Mutating an antibody Fv against a HicA family toxin

The target was a bacterial type II toxin-antitoxin system HicA family toxin: MPVTYDQFRQVLRKLGYELVRSRKHETWRLKLPDGTERTVRVSHQHGRDIPPPIFAEMLRQAGMTRDEFERWRRDP

The starting Fv, numbered sequentially along each chain, was: VH: QVQLVQSGAEVKKPGASVKVSCKASGYTFGVYLMHWVRQAPGQGLEWIGYIYLVLRIPYYNQKFKNRVTMTRDTSTSTAYMELSRLRSEDTAVYYCARGILGPSTGFYSMDIWGQGTTLTVSS VL: DIQMTQSPSSLSASVGDRVTITCKASQSLTKDGYNGLNWYQQKPGKAPKLLIYAGSNLESGVPSRFSGSGSGTDFTLTISPVQAEDFATYYCQQTYKLPSTFGAGTKLELK

The two are predicted to dock like this:
């Protein structure tokens, strides 16, 4: 099933990411107490489906598999 | 509601290992650190470490060096802390606690705590 | 490691009193206007309960008679007015730097 940009944002929020910059793209950042950081670049799109190559790259940036994403999406 | 339920009391001999479980129930989402904290009898709180549950990235207080391991079973929403090479001074109540990350700093608070697991290490 | 010096170690109060507990860090806990310091309440045989996070923010469900203030190295928990259920031990915790460390605790006793 296709995933929208807003659905991906919802998962990022659940995981503790915070929107820290909004220019050309949104930059979502996760900062752990040990100083580890991850960032995910998100297009300004909202309800549109994420193209498969872009979705794969967003998953890689977030450090999760498609299956992990689906589990977090279903978690209330 | 989110609840953390820990495994029962343990009695161990020096040199043994213990593995304490911490099962999350209710709604579980948002920022996920699982911290472990202990409290020796009549003493204060001592932070052991955390695991970032999503990516299984742990950080341990160096005081415990190579004696502690923190893991998670995602299928059961259960976190574990294993402490090896036990000593009598490891006698304490061990707590798990959910960590909430603050905005853009890496700072956190521990808003939901398990009930504690009493570990007694004696010959 | 950041040392947390909490004072007093114990104090006695009556219901209705104003109580102040202090926590001093061996280095600043402030970064970009945020404070890496929390306050917890613990009653005998119970897990700690979060009261105040990030120096001054009241945790949801905690009565407004609890307040936190301070920045840098010096932080204060104030209870005013003290109620019967507030007799407990209070801990500060810094989360500015790993390993996280707690103060030694302040026992609030009924006078």
């Amino acid at each position: 099933m296709p995933v929208t940009y807003d659905q991906f944002r919802q998962v990022l929020r659940k995981l503790g990411y915070e929107l820290v910059r909004s220019r050309k793209h949104e930059t979502w950042r996760l900062k752990l107490p040990d100083g580890t950081e991850r960032t995910v670049r998100v297009s300004h799109q909202h309800g549109r489906d994420i193209p498969p190559p872009i979705f794969a790259e967003m998953l890689r940036q977030a450090g999760m598999t498609r299956d992990e994403f689906e589990r977090w999406r279903r978690d209330p | 509601q989110v609840q953390l339920v820990q495994s029962g009391a343990e009695v161990k001999k020096p040199g043994a290992s213990v593995k304490v479980s911490c099962k999350a129930s209710g709604y579980t989402f948002g920022v996920y650190l699982m911290h472990w904290v202990r409290q020796a009898p009549g003493q204060g709180l001592e932070w052991i470490g955390y695991i970032y549950l999503v990516l299984r990235i742990p950080y341990y207080n160096q005081k415990f060096k190579n004696r502690v391991t923190m893991t998670r079973d995602t299928s059961t929403s259960t976190a574990y802390m294993e402490l090896s090479r036990l000593r009598s001074e490891d006698t304490a109540v061990y707590y798990c606690a959910r960590g909430i990350l603050g905005p853009s700093t890496g700072f956190y608070s521990m808003d939901i705590w398990g009930q504690g697991t009493t570990l007694t290490v004696s010959s | 490691d950041i040392q947390m010096t909490q004072s007093p170690s114990s104090l006695s109060a009556s219901v209705g009193d104003r109580v102040t507990i202090t926590c001093k860090a061996s280095q600043s806990l402030t970064k970009d206007g945020y404070n890496g310091l929390n306050w917890y309440q613990q009653k005998p045989g119970k897990a700690p309960k979060l009261l105040i996070y990030a120096g001054s923010n009241l945790e949801s469900g905690v009565p407004s008679r609890f307040s936190g203030s301070g920045s840098g190295t010096d932080f204060t928990l104030t209870i005013s007015p003290v109620q019967a259920e507030d007799f407990a031990t209070y801990y500060c915790q810094q989360t500015y730097k790993l390993p996280s460390t707690f103060g030694a605790g302040t026992k609030l006793e009924l006078k």

All structures and binding effects described here were predicted by computation, and none was measured.

The first step, heavy-chain V54P/T105Y with light-chain L98M, gave a better predicted binder. In CDR-H2, Pro54 kept the valine's contacts with target Leu15 and Trp72, and in CDR-L3, Met98 kept the leucine's with target Pro33 and Asp34. Where CDR-H3 Thr105 had only grazed target Lys31, the tyrosine lay against target Pro33, a natural partner for an aromatic ring. Heavy-chain Tyr50 also gained a hydrogen bond to target Asp34, and heavy-chain Arg56 a salt bridge to target Glu68. All three mutations entered the parent sequence.

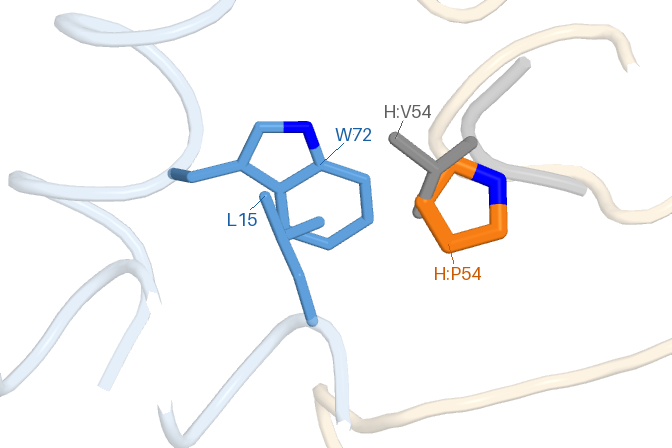
Heavy-chain V54P, with the old side chain gray, the new one orange, and target Leu15 and Trp72 blue. These views use one predicted model apiece and draw its polar contacts as dashes; some don't hold up in repeat predictions, and the text doesn't count them.

With heavy-chain Y27I/I57L/Y59R, predicted affinity fell sharply. Tyr27 had made no lasting contact, but in CDR-H2, Ile57 had rested on target Leu32 and Tyr59 on target Asp34. The variant could not be placed reliably, so its own contacts were unknown.

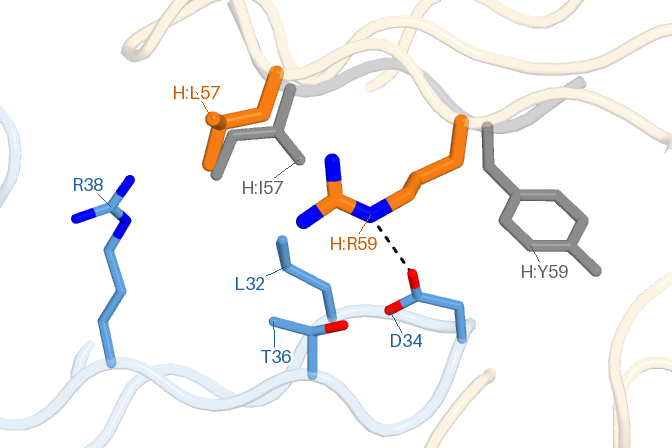
Heavy-chain I57L/Y59R with target Leu32, Asp34, Thr36 and Arg38.

Heavy-chain V31D/L55W/R56Y made a far poorer predicted binder, with no dependable pose. Val31 and Leu55 had both touched target Leu15, a nonpolar spot that may have suited neither a carboxylate nor a bulky indole. Tyrosine also lacked the charge that had paired Arg56 with target Glu68.

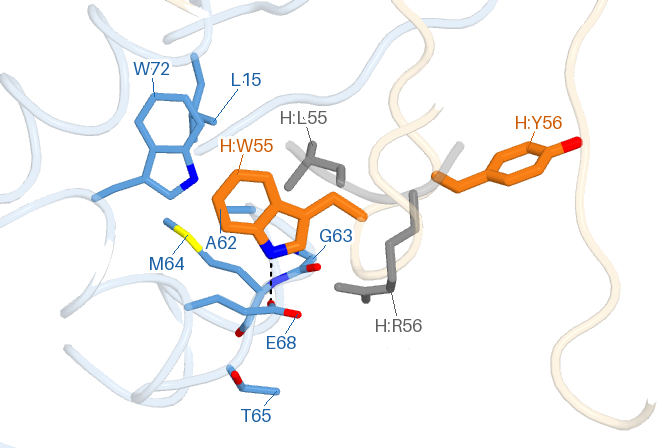
Heavy-chain L55W/R56Y with target Leu15, Met64, Glu68 and Trp72.

Next came heavy-chain R56E/Y59I, and the modelled interface deteriorated badly. The mutations reversed the charge facing target Glu68 and removed the ring lying on target Asp34. Without a trustworthy structure, either remained a possible cause.

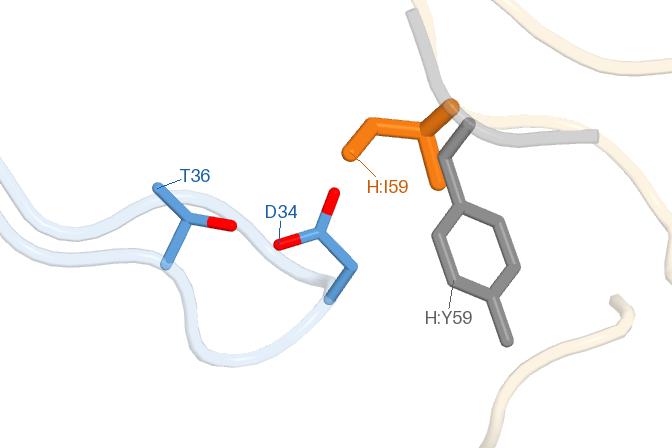
Heavy-chain Y59I, laid onto the parent's pose, with target Asp34 and Thr36.

Heavy-chain Y52A/Y105A with light-chain M98F sent predicted affinity steeply down. Tyr52 had hydrogen-bonded to the backbone of target Leu15 while covering target Leu30 and Leu32, and an alanine methyl could hardly replace it. The other two mutations altered contacts around target Pro33, and no clear binding mode emerged.

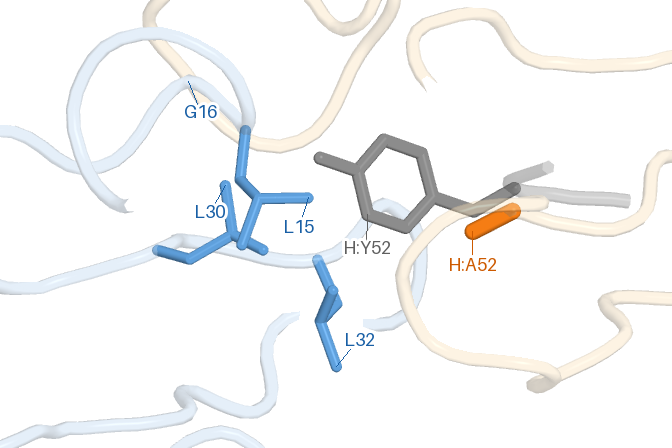
Heavy-chain Y52A with target Leu15, Gly16, Leu30 and Leu32.

After heavy-chain F29N/G30Q/I57L, predicted affinity was essentially unchanged. In CDR-H1, Asn29 gave up the phenylalanine's contact with target Trp72 and Gln30 found no partner, while in CDR-H2, Leu57 only brushed target Leu32. A salt bridge from heavy-chain framework Arg72 to target Glu68 also went. These contacts seemed to matter little, and the parent sequence was retained.

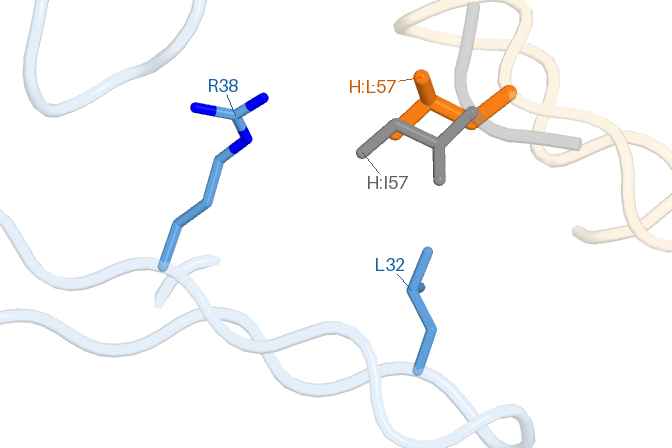
Heavy-chain I57L with target Leu32 and Arg38.

The heavy-chain Y27L/Y59R variant was a much poorer predicted binder and had no well-defined pose. Since Tyr27 had held no stable contact, suspicion fell on position 59. Arginine might have been expected to pair with target Asp34, but apparently did not substitute for the ring.

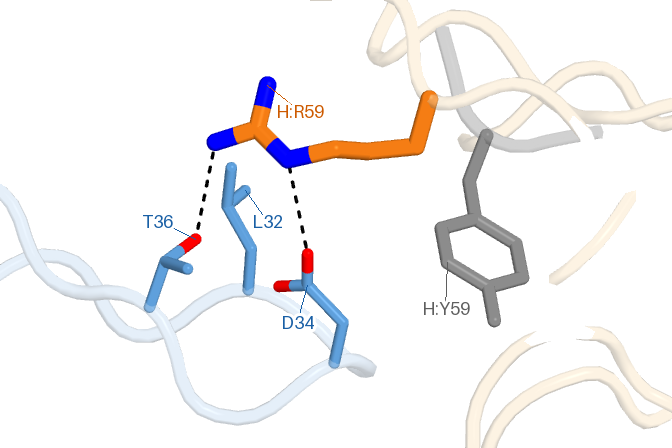
Heavy-chain Y59R with target Leu32, Asp34 and Thr36.

In the step to heavy-chain F29H/Y59N, predicted affinity fell. His29 met target Asp75 instead of Trp72, and Asn59 still touched target Asp34, even adding a hydrogen bond. However, heavy-chain Tyr50 lost its packing against that aspartate, and heavy-chain Arg72 its bridge to target Glu68. The new polar bond may have been a poor trade for aromatic cover.

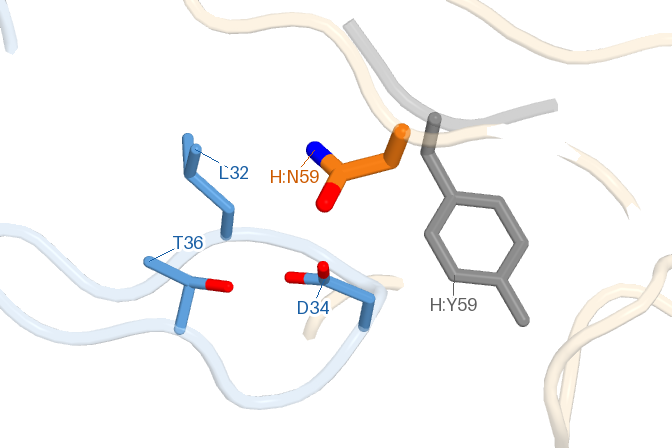
Heavy-chain Y59N with target Leu32, Asp34 and Thr36.

With heavy-chain V31D/R56L/P103L, the modelled interface deteriorated severely, leaving no reliable geometry. Pro103 had not engaged the target, so the likelier causes were the charge replacing Val31 against target Leu15 and Gly16, the loss of Arg56 opposite target Glu68, or both.

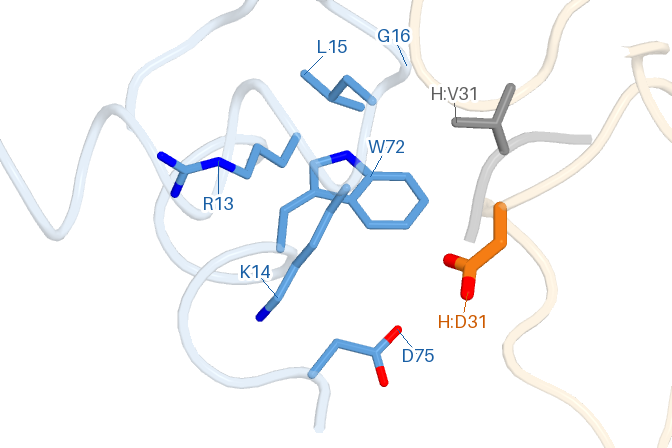
Heavy-chain V31D, laid onto the parent's pose, with target Lys14, Leu15, Gly16 and Trp72.

Heavy-chain F29D/Y52N/R56S/Y105L produced a far poorer predicted binder whose position was uncertain. The old side chains had reached target Trp72, Leu30 and Leu32, Glu68, and Pro33, respectively. Asparagine was plausibly too short and polar to stand in for Tyr52, although that mutation was not isolated.

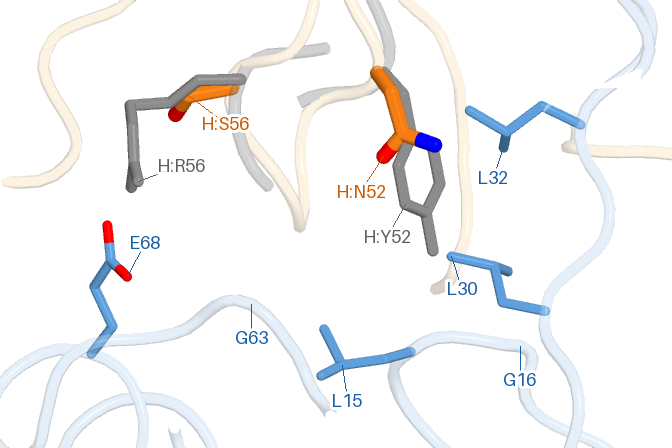
Heavy-chain Y52N/R56S, laid onto the parent's pose, with target Leu15, Leu30, Leu32 and Glu68.

When heavy-chain V31L was combined with light-chain D32N/Y34K, predicted affinity rose. Leu31 kept the valine's contacts with target Leu15 and Gly16 and extended to target Lys14, though heavy-chain Pro54 slipped off target Leu15. A longer aliphatic side chain may have fitted this helix end better. Neither CDR-L1 position held a steady contact before or after, but their shift toward positive charge could have contributed. All three mutations were carried forward.

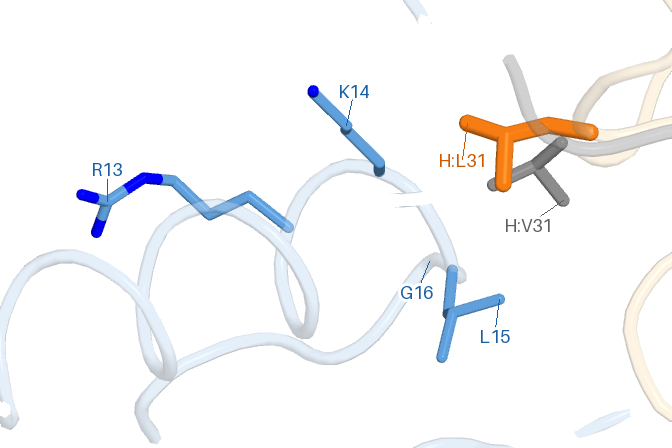
Heavy-chain V31L with target Arg13, Lys14, Leu15 and Gly16.

Heavy-chain Y50F/Y52I/R56G/L101Y brought a large fall in predicted affinity and no credible complex. It removed the hydroxyls bonding to target Asp34 and the target Leu15 backbone, along with the bridge to target Glu68, and enlarged a side chain already against target Leu32 and Pro33.

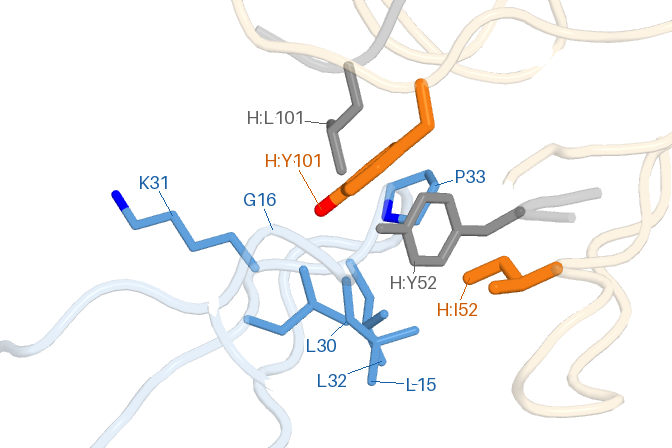
Heavy-chain Y52I/L101Y with target Leu15, Leu30, Leu32 and Pro33.

Under heavy-chain P54G/R56G and light-chain T30I, the modelled interface deteriorated greatly. Pro54 had leaned on target Trp72 and Arg56 had paired with target Glu68, whereas light-chain Thr30 had no regular partner. Two nearby glycines might have left CDR-H2 too flexible, but the model was too uncertain to tell.

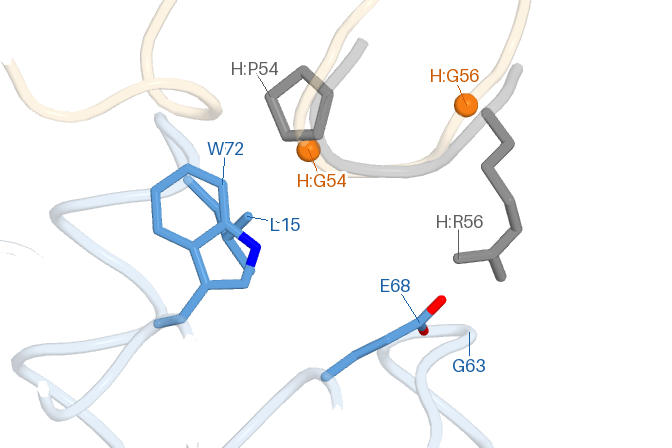
Heavy-chain P54G/R56G with target Leu15, Gly63, Glu68 and Trp72.

Heavy-chain F29H/Y50L/P54L/Y105D was a much poorer predicted binder, without a settled orientation. Leucine could not make the hydrogen bonds from Tyr50 to target Asp34, and the proline beside target Trp72 was gone. In this parent Tyr105 had hydrogen-bonded to target Glu18, which an aspartate might have repelled.

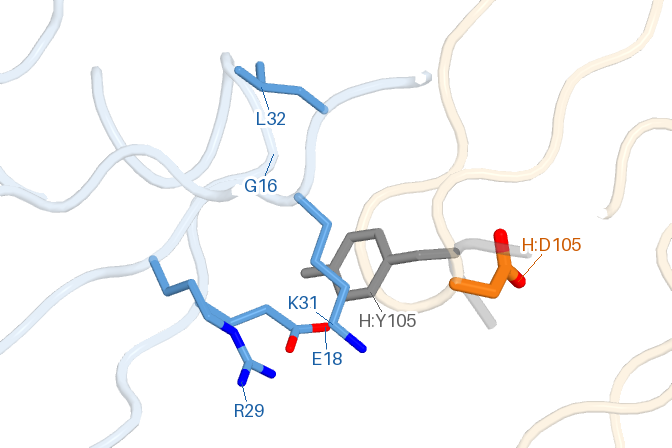
Heavy-chain Y105D with target Glu18, Arg29 and Lys31.

With heavy-chain I100P and light-chain N57S, the modelled interface improved. Neither position engaged the target consistently before or after, so direct contacts did not explain the gain. Elsewhere, heavy-chain Leu55 reached target Tyr17 and heavy-chain Thr74 reached target Arg71, perhaps reflecting an indirect effect on loop shape. Both mutations joined the parent sequence.

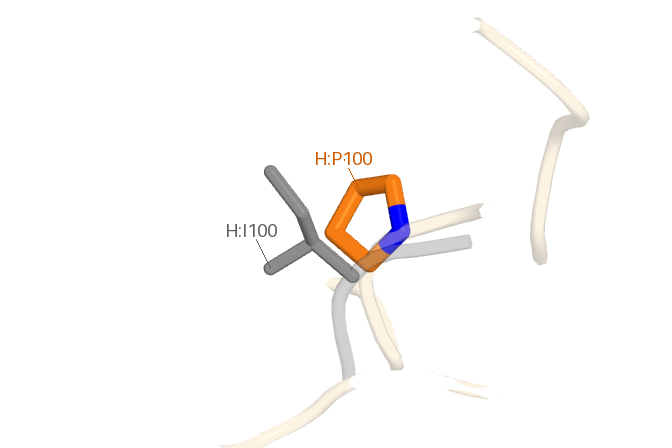
Heavy-chain I100P, with no target residue near enough to be drawn.

Heavy-chain L31F/Y52S/R56L lowered predicted affinity drastically, and the complex could not be modelled with confidence. Phenylalanine may have crowded target Leu15 and Gly16, while serine probably left target Leu30 and Leu32 uncovered. Leucine also could not reproduce the polar bonds from Arg56 to target Glu68 and the target Gly63 backbone.

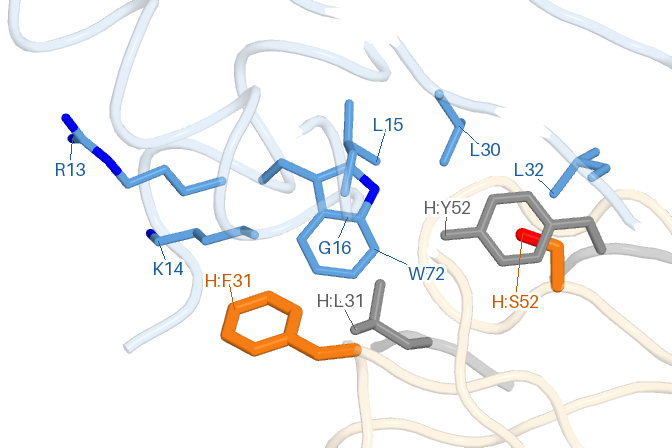
Heavy-chain L31F/Y52S with target Leu15, Gly16, Leu30 and Leu32.

Heavy-chain Y50F/P54A/Y105R/Y108F yielded a far poorer predicted binder. Phe50 still lay on target Pro33 but lost the hydrogen bonds to target Asp34, and Phe108 left target Pro33 altogether. Ala54 stayed against target Trp72, and Arg105 found no partner. The pose shifted, bringing heavy-chain Thr28 and Leu31 onto target Trp72 and drawing heavy-chain Leu33 off target Pro33. The tyrosine hydroxyls may have helped hold the Fv in register.

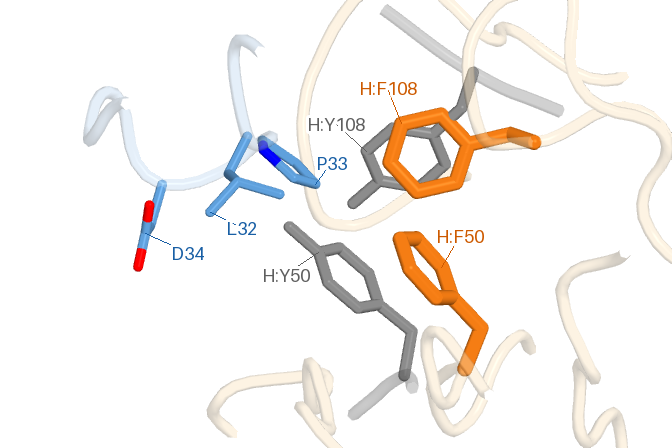
Heavy-chain Y50F/Y108F with target Leu32, Pro33 and Asp34.

On introducing heavy-chain F29S/R56G/P103D with light-chain G36Y, predicted affinity rose. Asp103 formed a salt bridge to target Arg29 where proline had made no contact, despite lying near the like-charged target Glu18. Ser29 let go of target Trp72, Gly56 gave up target Gly63 and Glu68, and light-chain Tyr36 made no lasting contact. The Fv resettled, with heavy-chain Tyr32 now bonding to the backbone of target Arg13 and covering target Leu15 and Gly16, while heavy-chain Leu31 left that glycine. The Arg56 bridge was thus dispensable here, suggesting that companion mutations had contributed to the earlier losses involving it. All four mutations were kept.

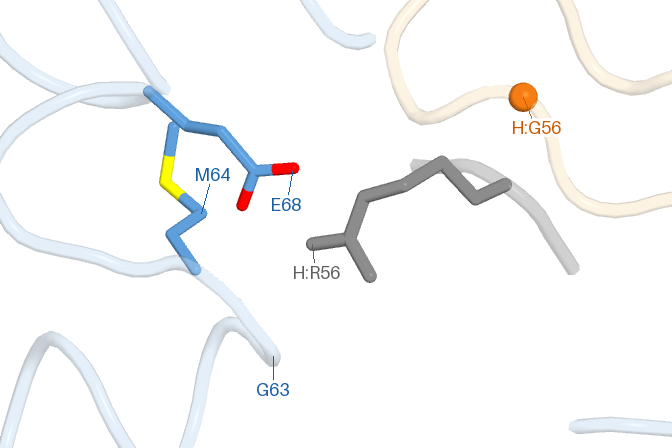
Heavy-chain R56G with target Gly63, Met64 and Glu68.

That design was the best overall, a far better predicted binder than the start, with a confidently modelled interface. It carried heavy-chain F29S/V31L/V54P/R56G/I100P/P103D/T105Y and light-chain D32N/Y34K/G36Y/N57S/L98M.

Its sequence was: VH: QVQLVQSGAEVKKPGASVKVSCKASGYTSGLYLMHWVRQAPGQGLEWIGYIYLPLGIPYYNQKFKNRVTMTRDTSTSTAYMELSRLRSEDTAVYYCARGPLGDSYGFYSMDIWGQGTTLTVSS VL: DIQMTQSPSSLSASVGDRVTITCKASQSLTKNGKNYLNWYQQKPGKAPKLLIYAGSSLESGVPSRFSGSGSGTDFTLTISPVQAEDFATYYCQQTYKMPSTFGAGTKLELK

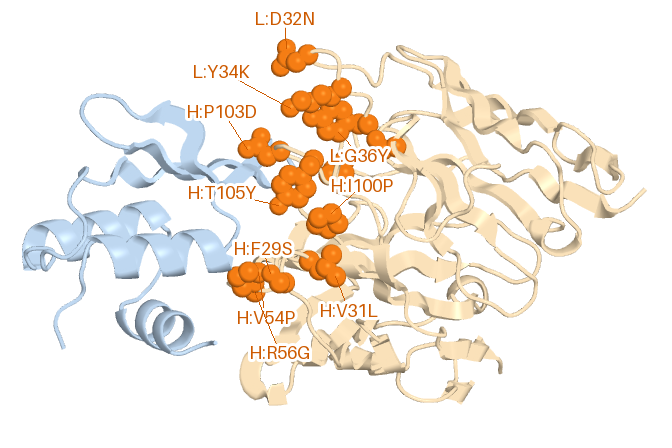
The whole final complex, with the target pale blue, the binder pale orange and side chains that differ from the start as orange spheres.

Taken together, the predictions favored aromatic and nonpolar side chains around the target's Pro33–Asp34 loop, supplied by heavy-chain Leu33, Tyr50, Tyr59 and Tyr108 and light-chain Met98. On the target's hydrophobic surface of Leu15, Leu30, Leu32, Met64 and Trp72, they favored heavy-chain Tyr32 and Tyr52, which combined packing with hydrogen bonds to the target backbone, alongside a compact Pro54 and an aliphatic Leu55. In CDR-H3, an acidic Asp103 suited target Arg29, and the Ser104 hydroxyl suited target Glu18. Heavy-chain positions 29 and 56 did not need large side chains.

The predictions argued against replacing heavy-chain Tyr50, Tyr52 or Tyr59, even with phenylalanine at 50, and against aspartate or phenylalanine at heavy-chain 31. Because every step combined mutations, each of these preferences remained an inference from the pattern of outcomes.